Designing a minibinder against the co-chaperone HscB

Target, an HscB homolog from Pseudomonadota: MNKDILKLDYFTLFEIPVGYPINRAEIQEKMHQLQQQYHPDNHAADAENNAFAIAASSQINHAYNTLNDPLERAIYLLKHLGVEVDLVHDTKFSHDFLFKQIELREAIGDAEANEDIDALETIEQDLKQEFNQLEKQITDKFASQEYADIIELIKQLSFYNKLLKLVNDTLCSL

Starting binder, 66 residues: SRYADMTPEEALSLIEYLRAENSPAAFDEAAAIFREYVGDRLDTEDPEERAALERLKSAFVKYMLQ

A model of the two together, with the target as the first chain:
């Protein structure tokens, strides 16, 4: 088994160019090939190879989940390019943006209280549109190498990610 | 208003308490504090008040994203 895979960056591991645009079908196929090659069940008879196969399988899954998610991919790529990213401590947002996020979350809560599935689905569609617009802007900014602008876009994307999770969880609970 | 007489330290402490509780009602109250306290002070030129508002904004952002 090739033990070097635990040291590879995710783009090298998946044999794709360093960059933000990805082919989802390509990385999904590569993930399945890598999982078959390093699956713990294929190495169960050798304790050292089995432990490595478990670690490799975990790394492959983490790399896939990172590359497949627009937010996590952007964060990973910025860090790979040497750009500092600290979303936990970077809380600088305009007041207008934050008030809009409050209004959106209140709209989800109001629709939930009324058990208004149509309203929740409409909110979900609107949030997906905002998310997709931010993702397109991130794509364009990576192409133009405007990395400081990408940090601001992924900060906003984090909010829409949370709202999308909230609306989805709410729909599932009705 | 209910929150107008709070100090910045009291507002911050209440938002952090509400964040730990993390109920729907706690979020509604934290949002109301943020809207009223920050909304009344958007144009402040006092450096200490600006710093306090940034701490409140930071606490509320962390609540929203947790």
């Amino acid at each position: 088994m090739n033990k070097d895979i635990l040291k590879l960056d995710y783009f090298t591991l998946f044999e794709i160019p360093v960059g933000y645009p990805i082919n989802r079908a390509e990385i999904q196929e590569k993930m399945h090939q890598l999982q078959q090659q390093y699956h713990p069940d294929n190495h169960a008879a050798d304790a050292e190879n089995n432990a490595f196969a478990i670690a490799a399988s975990s790394q492959i899954n983490h790399a896939y989940n990172t590359l497949n998610d627009p937010l996590e991919r952007a964060i990973y790529l910025l860090k790979h390019l040497g750009v500092e990213v600290d979303l936990v401590h970077d809380t600088k947002f305009s007041h207008d943006f934050l008030f809009k996020q409050i209004e959106l979350r209140e709209a989800i809560g109001d629709a939930e209280a009324n058990e208004d599935i149509d309203a929740l689905e409409t909110i979900e569609q609107d949030l997906k549109q905002e998310f997709n617009q931010l993702e397109k802007q991130i794509t364009d900014k990576f192409a133009s190498q405007e990395y400081a602008d990408i940090i601001e876009l992924i900060k906003q994307l984090s909010f829409y990610n949370k709202l999308l999770k909230l609306v989805n969880d709410t729909l599932c609970s009705l | 208003s209910r929150y107008a007489d709070m100090t910045p330290e009291e507002a911050l402490s209440l938002i952090e308490y509400l964040r730990a509780e993390n109920s729907p009602a706690a979020f509604d109250e934290a949002a109301a504090i943020f809207r009223e306290y920050v909304g009344d002070r958007l144009d402040t030129e006092d450096p200490e008040e600006r710093a306090a508002l940034e701490r409140l904004k930071s606490a509320f952002v962390k609540y929203m994203l947790q």

The site on the target combines a loop (T91, F93), a helical stretch (H95, L98, F99, Q101, I102, R105, E106) and further helical residues (S158, F159, K162). The binder meets it mainly with helices 2 and 3. Below, residues numbered up to 66 are the binder's, and higher numbers are the target's.

All structures and effects on binding come from computer prediction, with no laboratory measurement. Each step is compared with the baseline, the best design so far, which at first is the starting binder.

1. Problem: Binder M64, in helix 3, rests against target Q101 and F159. Does M64Q push predicted affinity up or down? Solution: Down, by a wide margin, so it is discarded. Q64 keeps F159 and gains a backbone hydrogen bond to R105, but Q101 is released and binder V38 leaves H95. A polar amide is probably a poor replacement for methionine's flexible, nonpolar chain beside an aromatic ring.

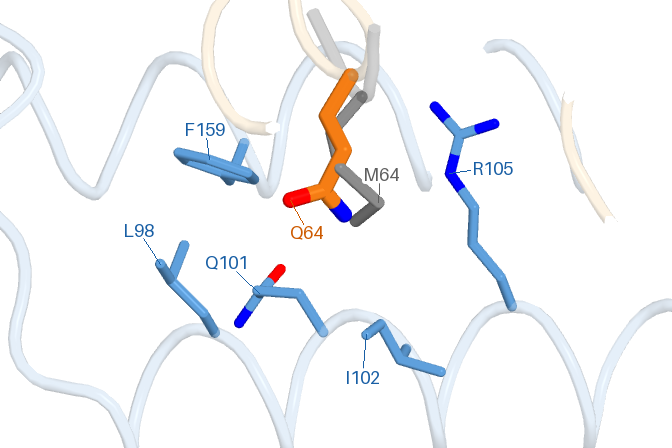
M64Q near target Q101, R105 and F159, with the old side chain gray, the new one orange and target residues blue. Each close-up shows one of several predicted models, with close polar atoms joined by dashes; the text counts only contacts that most of the models share.

2. Problem: In helix 3, K57 hydrogen-bonds to the target's F93 backbone and lies along H95 and L98, S58 hydrogen-bonds to T91, and F60 touches I102. Does K57N+S58Y+F60K enhance predicted binding? Solution: No, it greatly reduces it and is dropped. The binder cannot be placed reliably, so new contacts are unknown. Putting a charge against nonpolar I102 may be costly, but the three effects cannot be separated.

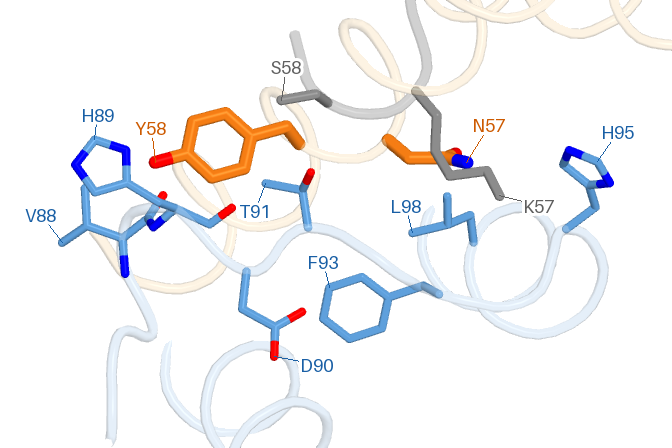
K57N+S58Y laid onto the earlier design's pose, near target T91, F93, H95 and L98.

3. Problem: The binder's last residue, Q66, only grazes target K162. Is the Q66G variant predicted to bind less well than the baseline? Solution: No, about as well, and Q66 stays. Glycine makes the same glancing contact, suggesting that the side chain contributes little.

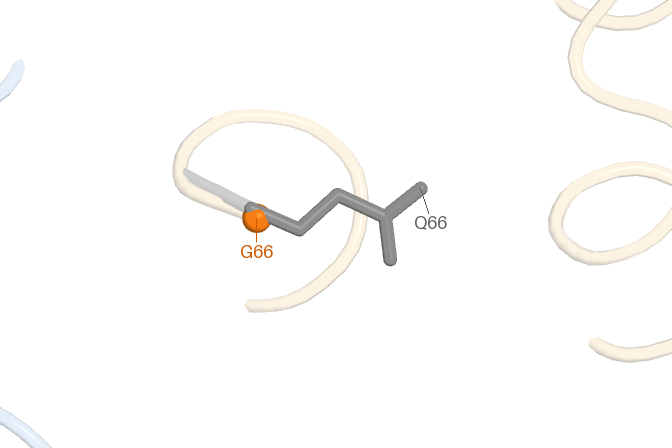
Q66G, with no target residue close enough to be drawn.

4. Problem: L42, in a binder loop, leans on target H95. Would L42F be worth keeping for binding purposes? Solution: Not especially; predicted binding barely changes, and it is not adopted. F42 also meets H95, while M64 picks up R105. An aromatic ring seems to offer no advantage here.

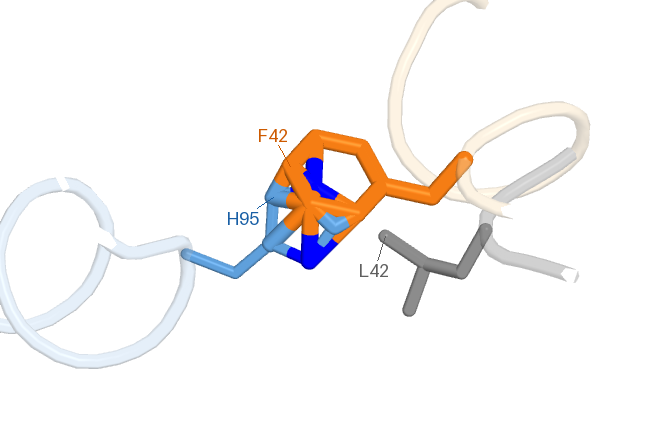
L42F beside target H95.

5. Problem: L65, at the end of helix 3, fits against target S158 and F159 and has a backbone hydrogen bond to K162. What is the verdict on L65I: tighter, looser or the same? Solution: Looser, in the prediction, so leucine stays. I65 retains F159 and the hydrogen bond but misses S158, and binder V61 loses F159. Isoleucine branches closer to the backbone, and that shape probably fits this patch less well.

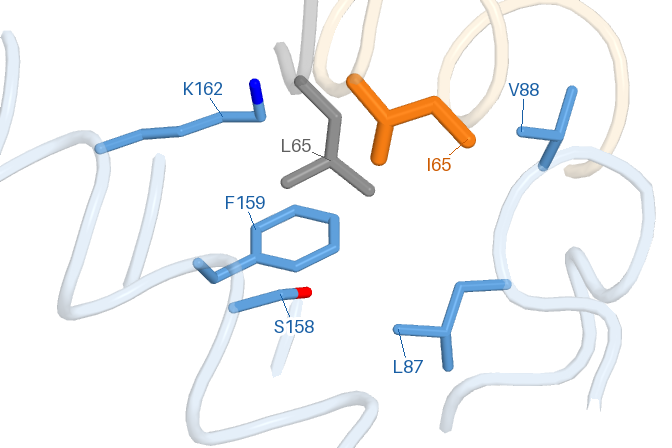
L65I near target S158, F159 and K162.

6. Problem: In helix 2, F27 lies against target R105, and F34 covers L98, F99 and I102. Y63, in helix 3, just brushes R105. Does F27W+F34A+Y63Q move expected affinity up or down? Solution: Sharply down, and the set is rejected. No dependable binding arrangement emerges. Removing the F34 ring from a hydrophobic patch is a plausible cause, though F34A is not tested alone.

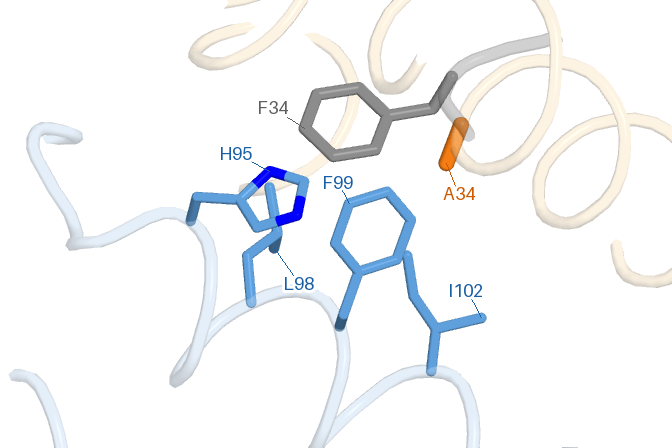
F34A facing target H95, L98, F99 and I102.

7. Problem: F27 contacts target R105, M64 contacts Q101 and F159, and L65 contacts S158, F159 and K162. Does F27A+M64F+L65V enhance modelled binding? Solution: No, it reduces it severely and is set aside. The binder's position becomes uncertain. Two side chains shrink while another stiffens and grows, which may spoil the fit in several places.

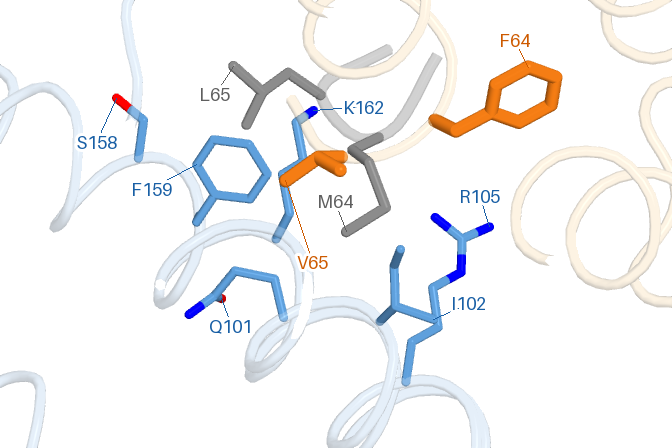
M64F+L65V laid onto the earlier design's pose, near target Q101, R105, S158 and F159.

8. Problem: F27 and M64 supply contact with target R105, Q101 and F159, while Q66 hardly reaches K162. Is F27S+M64S+Q66D expected to bind less well than the baseline? Solution: Yes, far less well, so the baseline stands. Again the complex has no trustworthy geometry. The small, polar serines presumably leave target surface uncovered, although no single substitution can be blamed.

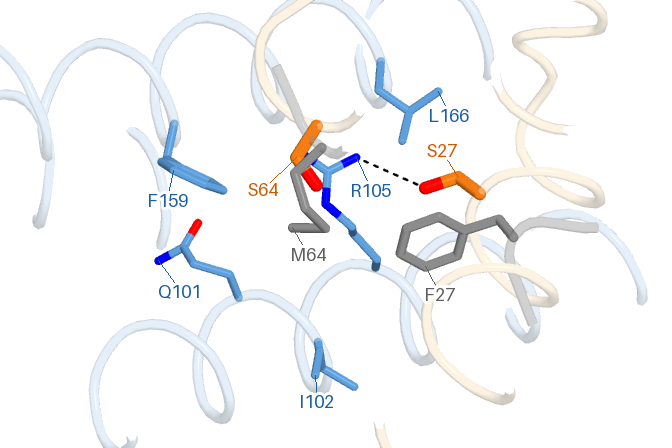
F27S+M64S near target Q101, I102, R105 and F159.

9. Problem: K57 runs along target H95 and L98 and hydrogen-bonds to the F93 backbone. Would K57Q be worth keeping? Solution: Yes, predicted binding improves, and this variant becomes the baseline. Q57 hydrogen-bonds to H95 and to the backbone of T91 and F93 while still touching L98. Its amide can both donate and accept hydrogen bonds, whereas lysine's amine only donates, which likely suits these polar groups. The shorter asparagine of step 2 came with other changes, so it offers no clean comparison.

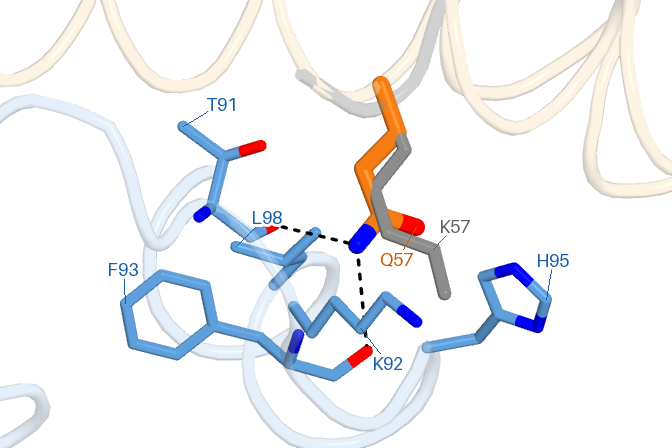
K57Q near target T91, F93, H95 and L98.

10. Problem: V61, in helix 3, nestles among target T91, F93, L98 and F159. Is V61I tighter, looser or the same? Solution: Looser, as modelled, and valine stays. I61 reaches the same residues, but S58 loses its hydrogen bond to T91 and K62 loses touch with T91. The extra carbon may crowd a space that valine already fills.

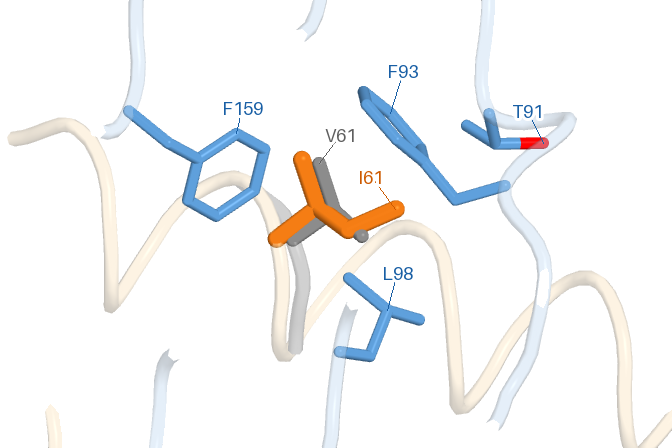
V61I among target T91, F93, L98 and F159.

11. Problem: R35, in helix 2, forms a salt bridge with target E106. Does R35K push computed affinity up or down? Solution: Neither direction, it seems, so the baseline is unchanged. K35 preserves the bridge and lays its chain against F99 and I102. Either long, positive side chain appears to serve.

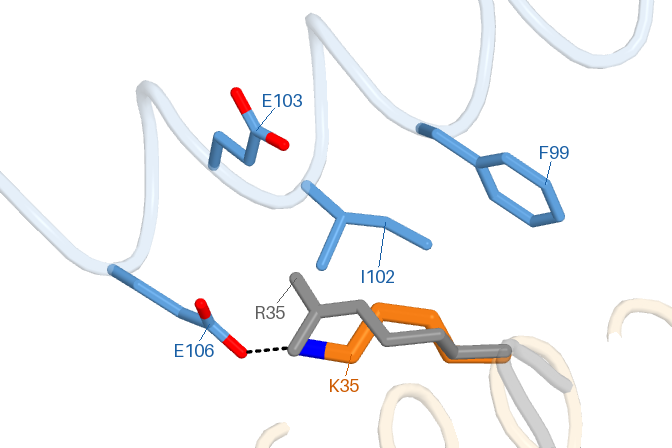
R35K near target F99, I102 and E106.

12. Problem: The ring of F27 sits against target R105. Does F27W enhance predicted binding? Solution: No, it is essentially unaltered, and F27 stays. W27 keeps R105 and extends to I102, so either aromatic ring seems acceptable. This hints that the loss in step 6 owes more to F34A or Y63Q, though the baseline has since changed.

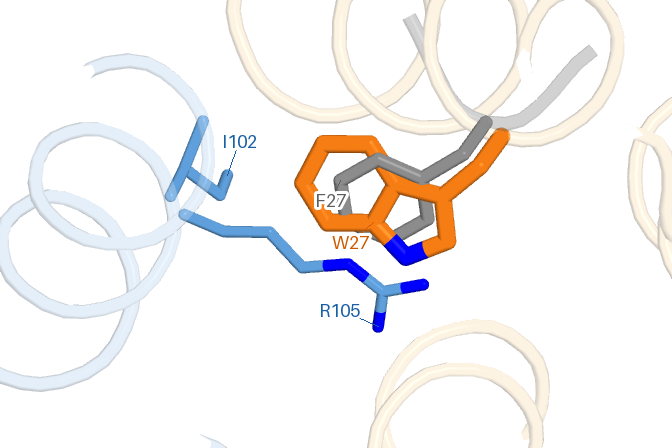
F27W beside target I102 and R105.

13. Problem: Loop residue L42 touches target H95. Is the L42R variant predicted to bind less well than the baseline? Solution: No, about equally well, and it is not carried forward. R42 keeps H95 and adds a salt bridge with D96. If that pair is exposed, competition from water could explain the lack of benefit.

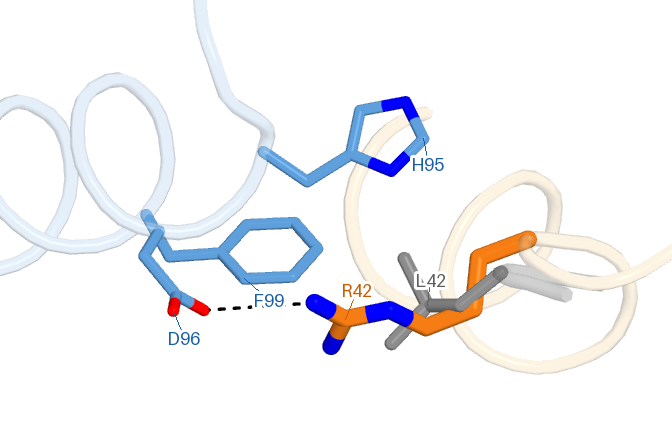
L42R near target H95, D96 and F99.

14. Problem: With L42 still against target H95, would L42I be worth keeping? Solution: Not especially; expected binding hardly moves, so leucine remains. I42 also contacts H95. Aromatic, charged and aliphatic side chains all fare alike, suggesting that this loop position is peripheral.

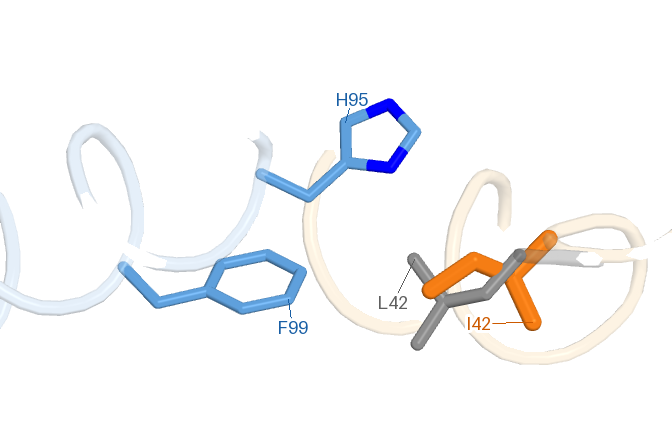
L42I near target H95 and F99.

15. Problem: In helix 2, D28 and R41 have no lasting contact with the target, while R35 pairs with E106. Is D28K+R35K+R41W tighter, looser or the same? Solution: Tighter, by prediction, and all three enter the baseline. K28 lies against E106 and forms a salt bridge with D110. K35 meets F99 and I102 without bridging to E106, and W41 makes no consistent target contact. Elsewhere, N22 hydrogen-bonds to R105, P24 meets G109 and F27 reaches I102, while F34 leaves I102, L42 leaves H95 and S58 loses its hydrogen bond to T91. Reversing a negative charge near acidic E106 and D110 is an appealing explanation, especially as R35K alone has little effect, but neither D28K nor R41W is isolated.

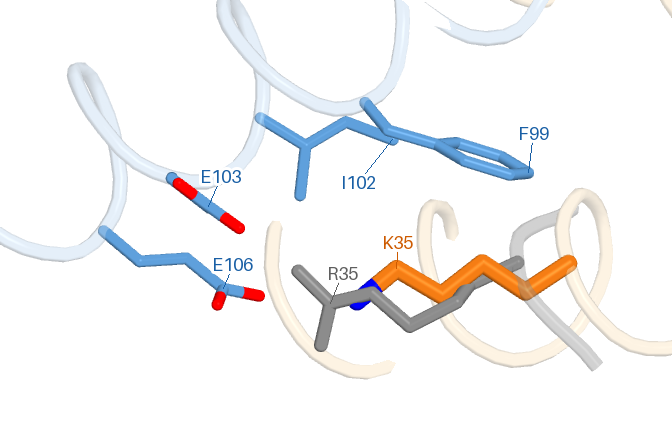
R35K near target F99, I102 and E106.

16. Problem: S58, in helix 3, now touches target T91 without a hydrogen bond. Does S58A send predicted affinity up or down? Solution: Neither, it seems, and serine stays. A58 maintains the contact, so the hydroxyl appears dispensable in this baseline.

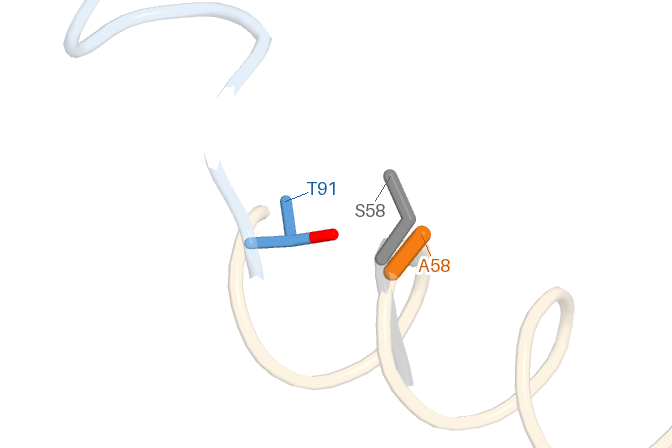
S58A beside target T91.

17. Problem: K62, in helix 3, only skims target V88. Does K62N enhance computed binding? Solution: No, it stays about level, and lysine is retained. N62 brushes V88 and T91, probably too lightly to matter.

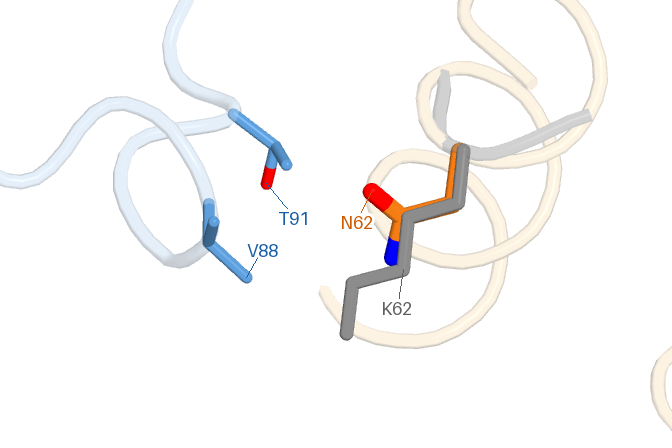
K62N near target V88 and T91.

18. Problem: L65 sits against target S158 and F159, with its backbone hydrogen bond to K162. Is L65W expected to bind less well than the baseline? Solution: Yes, less well, and it is rejected. W65 keeps F159 and K162 but trades S158 for T91 and F93. F34 regains I102 and M64 gains a backbone hydrogen bond to R105, yet N22 loses R105, P24 loses G109 and M64 loses Q101. The large ring may shift the whole binder. As with isoleucine, S158 is lost, suggesting that leucine's particular shape matters.

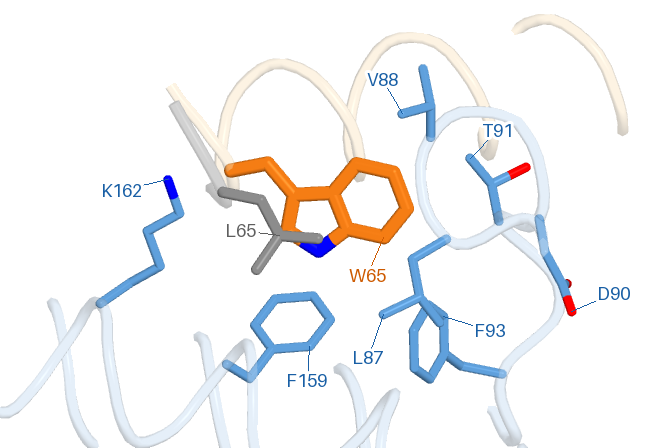
L65W near target T91, F93, F159 and K162.

19. Problem: F60, in helix 3, presses on target I102. Would F60Y be worth keeping? Solution: No, predicted binding declines steeply, so F60 stays. Y60 still meets I102. F34 regains I102, K35 bridges to E106 and S58 hydrogen-bonds to T91, but N22, P24 and F27 lose R105, G109 and I102, respectively. These contacts do not explain so large a drop. Burying a hydroxyl in nonpolar surroundings may be the cost, which would also fit the lysine in step 2.

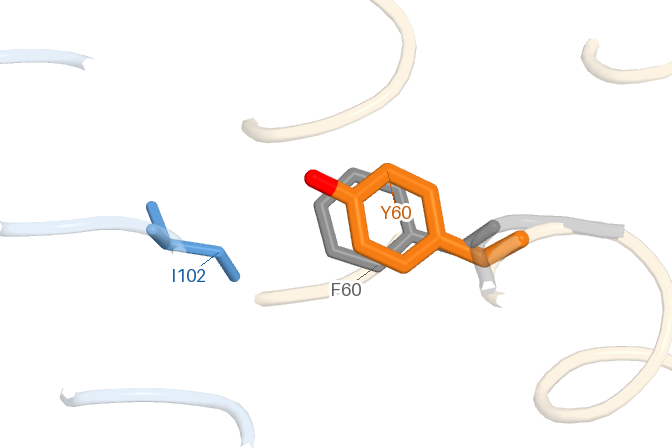
F60Y beside target I102.

The best design comes from step 15 and carries D28K+R35K+R41W+K57Q. It is predicted to bind far better than the starting binder, with a confidently modelled interface.

Final binder: SRYADMTPEEALSLIEYLRAENSPAAFKEAAAIFKEYVGDWLDTEDPEERAALERLQSAFVKYMLQ

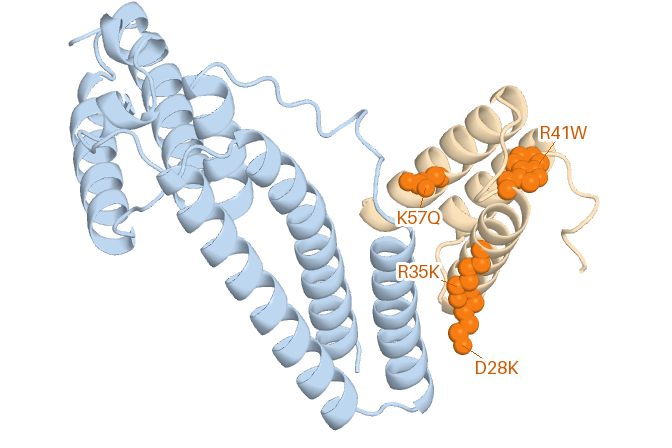
The final complex, with the target pale blue, the binder pale orange and side chains that differ from the start as orange spheres.

For this target, the predictions favor a closely fitted nonpolar center over F93, L98, F99, I102 and F159. In helix 3, that means phenylalanine at 60, compact valine at 61, flexible methionine at 64 and leucine at 65. Helix 2 completes the surface with A31, F34 and V38, plus an aromatic ring at 27 against R105, though evidence for needing F27 and F34 comes only from combined substitutions.

Around that center, the predictions favor glutamine at 57 for hydrogen bonds to H95 and the target's loop backbone. They accept lysine or arginine at 35 and, more tentatively, favor lysine at 28 facing E106 and D110. Positions 42, 58, 62 and 66 tolerate the single substitutions tried. They argue against added polarity at 60 or 64, extra bulk at 61 and reshaping 65, even when a substitution brings a new hydrogen bond or contact.